# Substitutions in a minibinder against Stage V sporulation protein S

A phenylalanine on a strand of Stage V sporulation protein S offers its aromatic ring to a 92-residue minibinder. The site also takes in other strand residues and a loop that leads into a helix.

Target sequence: MEVLKVSAKSNPNSVAGALAGVLREKGCAEMQAIGAGALNQAVKAVAIARGFVAPSGVDLICIPAFTDILIDGEERTAIKLIVEPR

Starting binder sequence: DLAKMSIEKQLTLLALVLVLRQNGLMSRKVFKYISKEFFKHLIKKVKNKKFKKDVKKLRGLFQDVVKRGTQKDFDRAGNALDDVMRKHGYLF

At the start, binder M5, K9, T12 and L13 gather around that phenylalanine, target F66. The binder's first helix continues across the target's helix, its fourth helix meets target G35 to G37, and its tail lies by target I34, I71 and R76.

All structures and binding outcomes here are computed, not measured. Each mutant is built from and compared with the reference, the best design so far, beginning with the starting binder.

## 1. L16V

Binder L16, in the first helix, rests against target L39 and P64. What happens when it is shortened to valine?

Prediction: The mutant is a poorer predicted binder and is set aside. V16 touches target L39 and I79, while binder A15 loses contact with target G35. A shorter side chain, branched next to the backbone, may suit both this space and the helix less well.

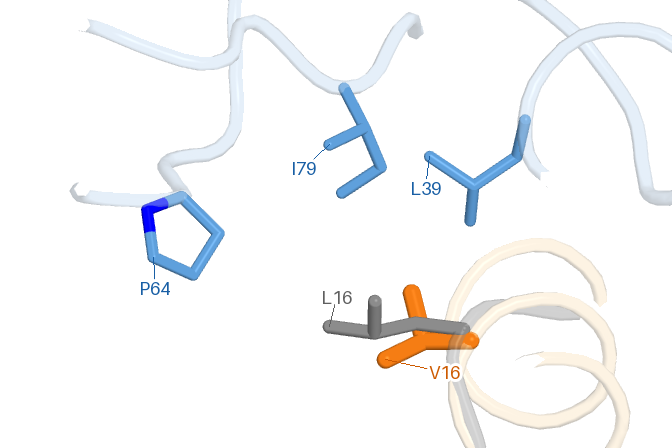
Binder L16V near target L39, P64 and I79, with the old side chain in gray, the new one in orange and target residues in blue. Throughout, dashed lines are the polar contacts of just the one model drawn; the text counts only contacts that most of the models share.

## 2. E8T and V19L

In the first helix, binder E8 lies against target T77 and hydrogen-bonds to its side chain and backbone, while binder V19 sits among target A36, L39, N40 and V43. How do threonine and leucine fare in their places?

Prediction: By the model, this mutant is far less likely to bind, and the reference stays. The binder cannot be placed reliably, so there are no new contacts to read. Leucine may be too large for the valine's niche, but the two substitutions cannot be judged separately.

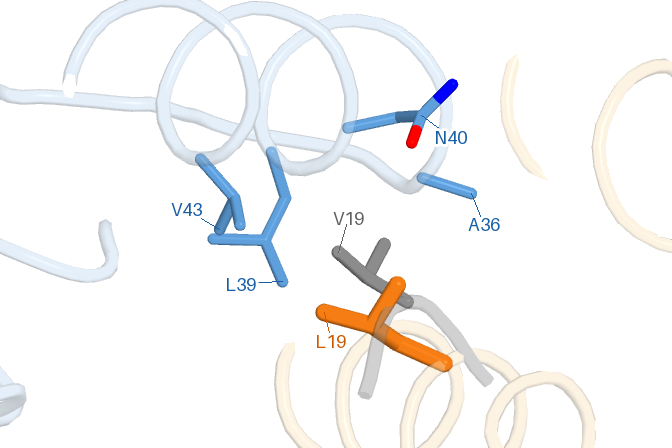
Binder V19L with target A36, L39, N40 and V43.

## 3. L18Y and V19T

Binder L18 only grazes target A36, and its first-helix neighbor V19 contacts target A36, L39, N40 and V43. What follows when both positions carry a hydroxyl group?

Prediction: The pair gives a poorer predicted binder and is not kept. Y18 settles against target A36, while T19 loses that contact and retains the other three. A polar group may be costly in the largely nonpolar niche at position 19, though the tyrosine could also be responsible.

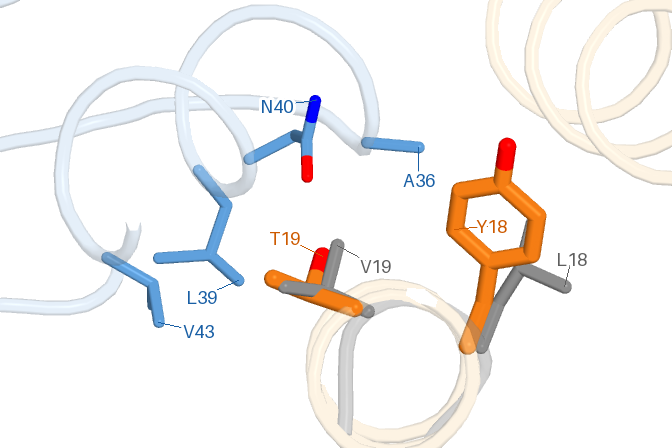
Binder L18Y and V19T beside target A36, L39, N40 and V43.

## 4. L13M

Binder L13, in the first helix, leans on target F66. Does a more flexible methionine change anything?

Prediction: The mutant is about as likely to bind, by the model, and the reference keeps leucine. M13 also touches target F66, suggesting that either nonpolar chain can cover this part of the ring.

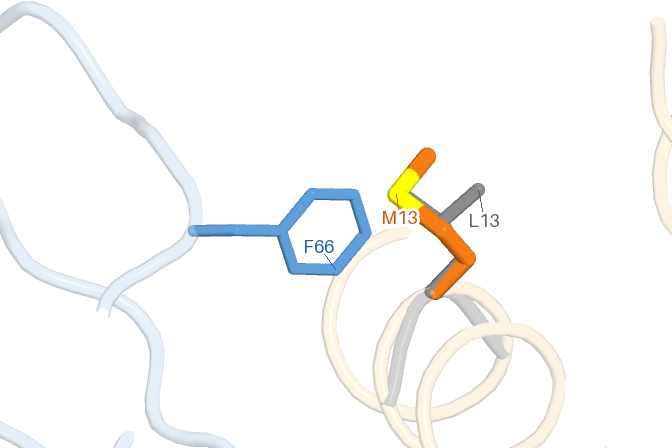
Binder L13M next to target F66.

## 5. F92N

The binder's last residue, F92, lies against target I71. What comes of exchanging its ring for a small polar amide?

Prediction: The result is a far better predicted binder, and F92N enters the reference. N92 makes only glancing contact with target I71 and R76, which does not explain so large a gain. A polar residue may be more comfortable at a chain end near charged target residues.

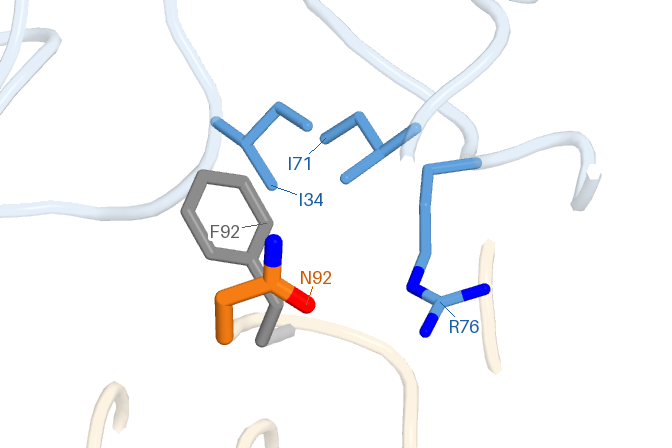
Binder F92N with target I34, I71 and R76.

## 6. D82Y

Binder D82, in the fourth helix, touches target G35 and A36 and hydrogen-bonds to the backbone of target A36 and G37. How does tyrosine do here?

Prediction: The model makes this mutant far less likely to bind, so D82 stays. No trustworthy arrangement of the complex emerges. Backbone NH groups at the start of a helix are natural partners for a carboxylate, and a bulky, uncharged ring probably cannot fill that role.

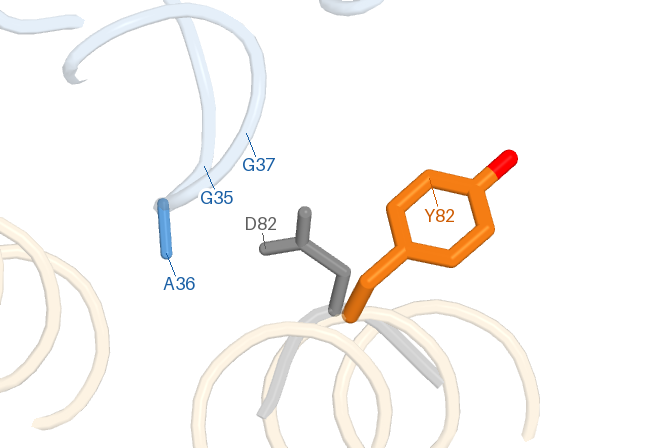
Binder D82Y, laid onto the earlier design's pose, with target G35, A36 and G37.

## 7. N92V

Binder N92, at the end of the tail, just brushes target I71 and R76. What is the effect of a small hydrophobic valine?

Prediction: Valine makes a poorer predicted binder, and asparagine remains. V92 rests on target I71, as phenylalanine did. Both hydrophobic residues trail asparagine, which suggests that polarity matters more here than covering I71.

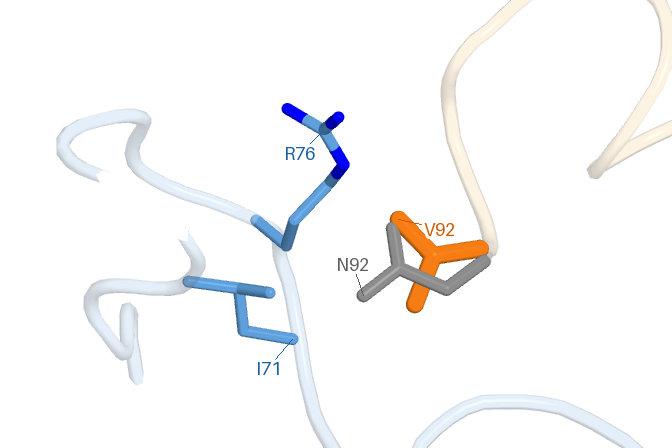
Binder N92V near target I71 and R76.

## 8. L91M

Binder L91, also in the tail, contacts target I34. How does the longer, unbranched methionine compare?

Prediction: This mutant is more likely to bind, by the model, and becomes the reference, carrying L91M alongside F92N. M91 keeps the contact with target I34 and also reaches G35. Its flexibility may let it follow the target's loop more closely.

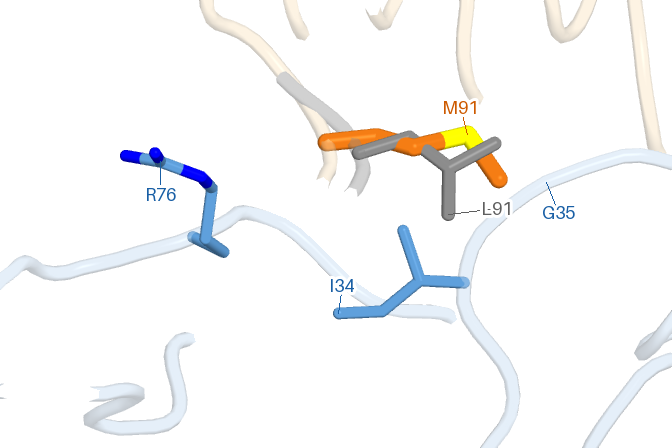
Binder L91M with target I34, G35 and R76.

## 9. I34L

The binder's own I34, in its second helix, has no consistent contact with the target. What does a switch to leucine do?

Prediction: The mutant is a comparable predicted binder and is not adopted. Binder L34 likewise stays off the target, and this conservative exchange probably leaves the fold much as it was.

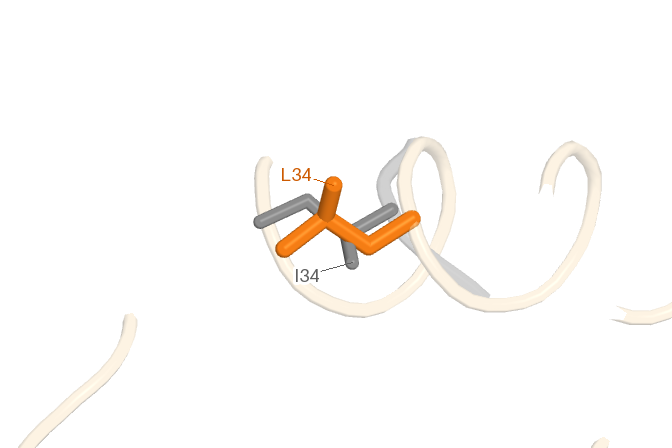
Binder I34L, with no target residue close enough to be drawn.

## 10. D82E

Binder D82 sits against target G35 and A36 and bonds to the backbone of A36 and G37. What if the same charge comes on a side chain one carbon longer?

Prediction: Glutamate yields a poorer predicted binder, so aspartate is retained. E82 preserves the backbone hydrogen bonds and the G35 contact but no longer nestles against A36, while binder T12 gains target A78. The shorter aspartate seems to fit more snugly over the end of the target's helix.

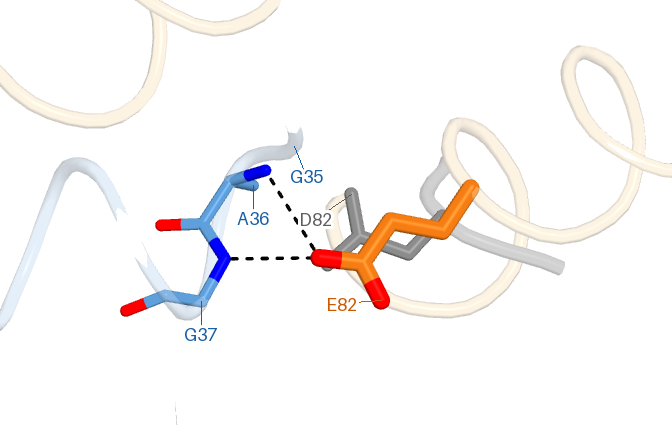
Binder D82E beside target G35, A36 and G37.

## 11. A15V

Binder A15, in the first helix, faces target G35 and A36 at close range. What do two more methyl groups bring?

Prediction: Binding is less likely, by the model, and the reference is unchanged. V15 adds target L39 to its contacts, but binder L16 loses both L39 and P64 of the target. The extra bulk appears to come at its neighbor's expense.

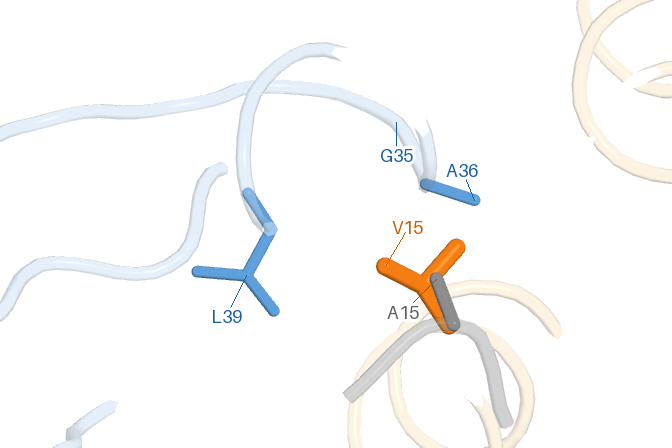
Binder A15V with target G35, A36 and L39.

## 12. N92Q

In the current reference, binder N92 lightly touches target I71, D72 and R76. Does lengthening the amide side chain matter?

Prediction: The two designs are about equally likely to bind, by the model, and N92 stays. Q92 lies against target I71 and hydrogen-bonds to D72, with no net benefit. This fits the idea that the position favors a polar residue more than any particular contact.

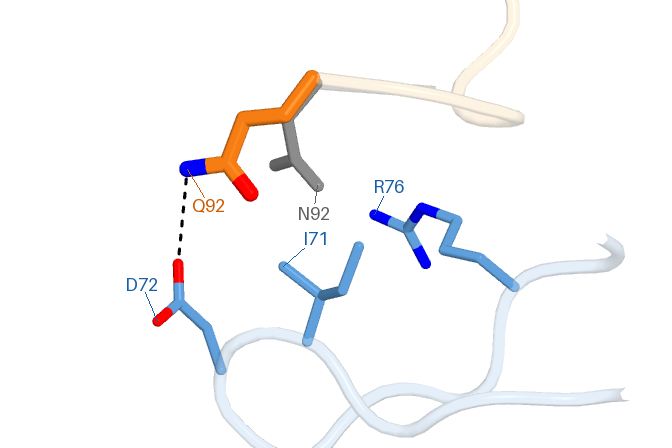
Binder N92Q near target I71, D72 and R76.

## 13. D1S and E8A

Binder D1, at the start of the chain, has no lasting target contact, whereas binder E8 touches target T77 and bonds to its side chain and backbone. What happens when both acids give way to small neutral residues?

Prediction: The mutant is a better predicted binder, and both substitutions join the reference. S1 remains off the target, A8 only skims target T77, and binder L16 loses target P64, so the contacts do not account for the gain. Alanine may stabilize the helix or avoid the cost of partly burying a charge, but neither substitution can be credited alone.

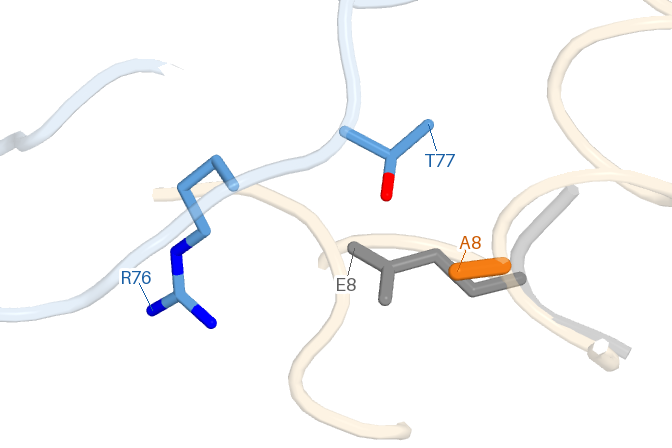
Binder E8A with target R76 and T77.

## 14. K29S

Binder K29, in the second helix, makes no regular contact with the target. What is the result of trading its positive charge for a small hydroxyl?

Prediction: As a predicted binder the mutant is about level with the reference, which keeps lysine. S29 does not engage the target either, so the charge here probably matters little to the interface.

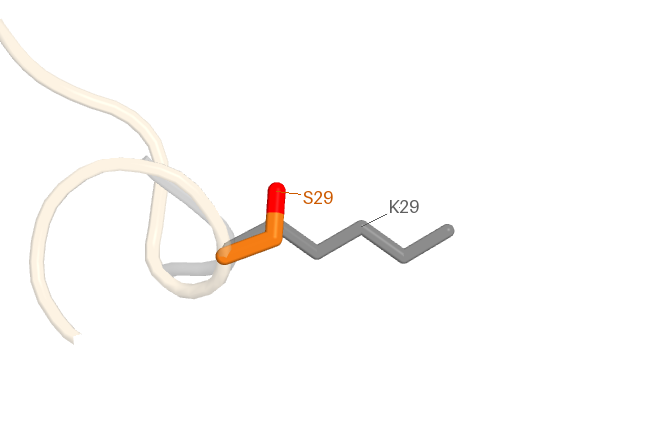
Binder K29S, with no target residue near enough to show.

## 15. K9M and A15M

In the first helix, binder K9 lies along target F66, and binder A15 meets target G35 and A36. How does methionine at both positions fare?

Prediction: This is a far poorer predicted binder, and neither substitution is kept. M9 still touches F66, and M15 adds target L39. Binder T12 trades target T77 for A78, and binder L16 gains target P64 and I79. Hydrogen bonds present in the reference disappear, from binder D82 to the target G37 backbone and from binder N92 to target R76. Bulk at position 15 plausibly shifts the interface, in keeping with A15V, although K9M may contribute.

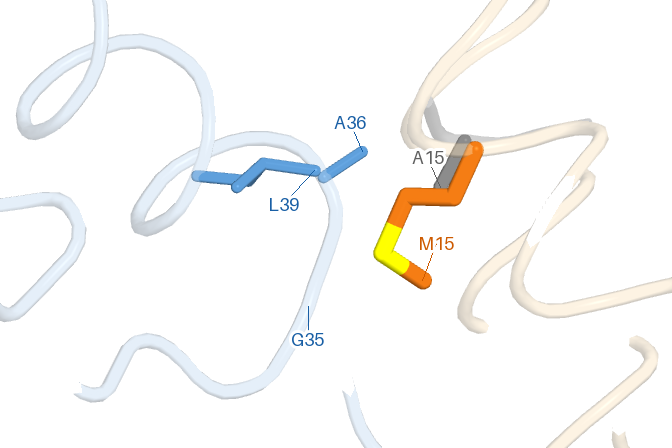
Binder A15M beside target G35, A36 and L39.

## 16. A8N

Binder A8, in the first helix, scarcely reaches target T77. What does an asparagine, able to form hydrogen bonds, do here?

Prediction: By the model, the mutant is less likely to bind, and alanine stays. N8 does bond to target T77, but binder M5 loses its contact with target F66. The new bond may not repay that loss and asparagine's weaker tendency to form a helix.

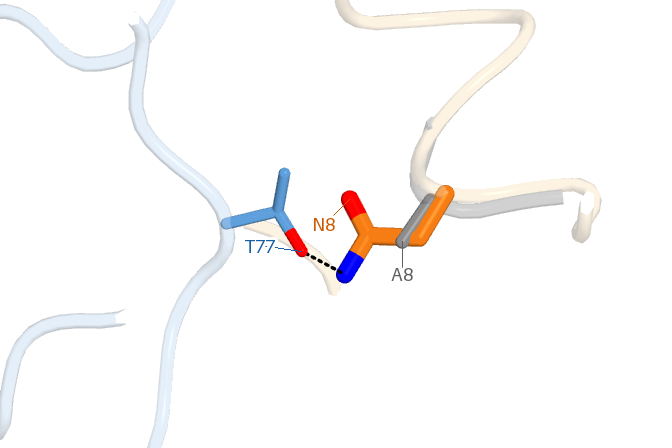
Binder A8N next to target T77.

## 17. A80G and V84I

Binder A80 and V84 flank D82 in the fourth helix, and neither holds a contact with the target. What if the first shrinks and the second grows?

Prediction: The mutant is about as good a predicted binder as the reference and is not carried forward. Neither new residue engages the target, though binder N92 gains a hydrogen bond to target D72. The substitutions may each matter little, or their effects may cancel.

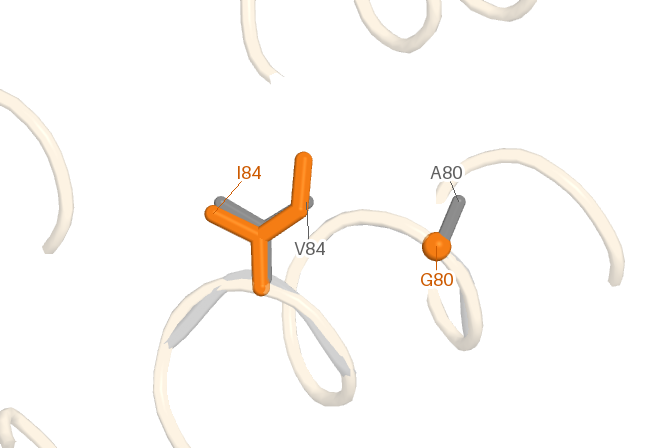
Binder A80G and V84I, with no target residue close enough to appear.

## The final design and what the predictions favor

The best design overall carries D1S, E8A, L91M and F92N. It is a far better predicted binder than the start, and its interface is modelled with confidence.

Final binder sequence: SLAKMSIAKQLTLLALVLVLRQNGLMSRKVFKYISKEFFKHLIKKVKNKKFKKDVKKLRGLFQDVVKRGTQKDFDRAGNALDDVMRKHGYMN

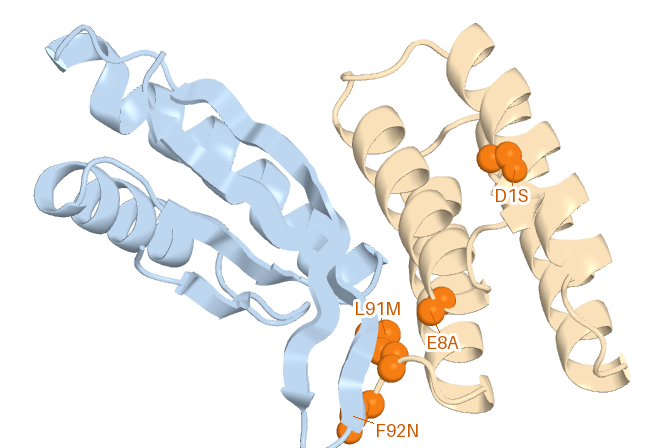
The whole final complex, with the target in pale blue, the binder in pale orange and the side chains that differ from the start as orange spheres.

The predictions favor a largely nonpolar surface in and just before the binder's first helix. Binder M5, K9, T12 and L13 surround target F66, with methionine serving about as well at 13. Against the target's helix, they favor a small alanine at binder position 15, leucine over valine at 16, and probably valine at 19, which is only varied alongside other substitutions. Binder N23 adds a hydrogen bond to target N40.

At binder position 82, the preferred residue is aspartate, a short carboxylate that meets the backbone of target A36 and G37. In the tail, the backbone of binder G89 bonds to target R76, and the predictions favor methionine at 91, against target I34, and a polar amide at 92, where the final design's asparagine also bonds to R76.

The predictions argue against extra bulk at binder position 15, a longer or aromatic side chain at 82, and a hydrophobic residue at 92. At position 8 they prefer alanine to asparagine despite the latter's bond to target T77, so an added hydrogen bond should be weighed against the fit of the whole interface.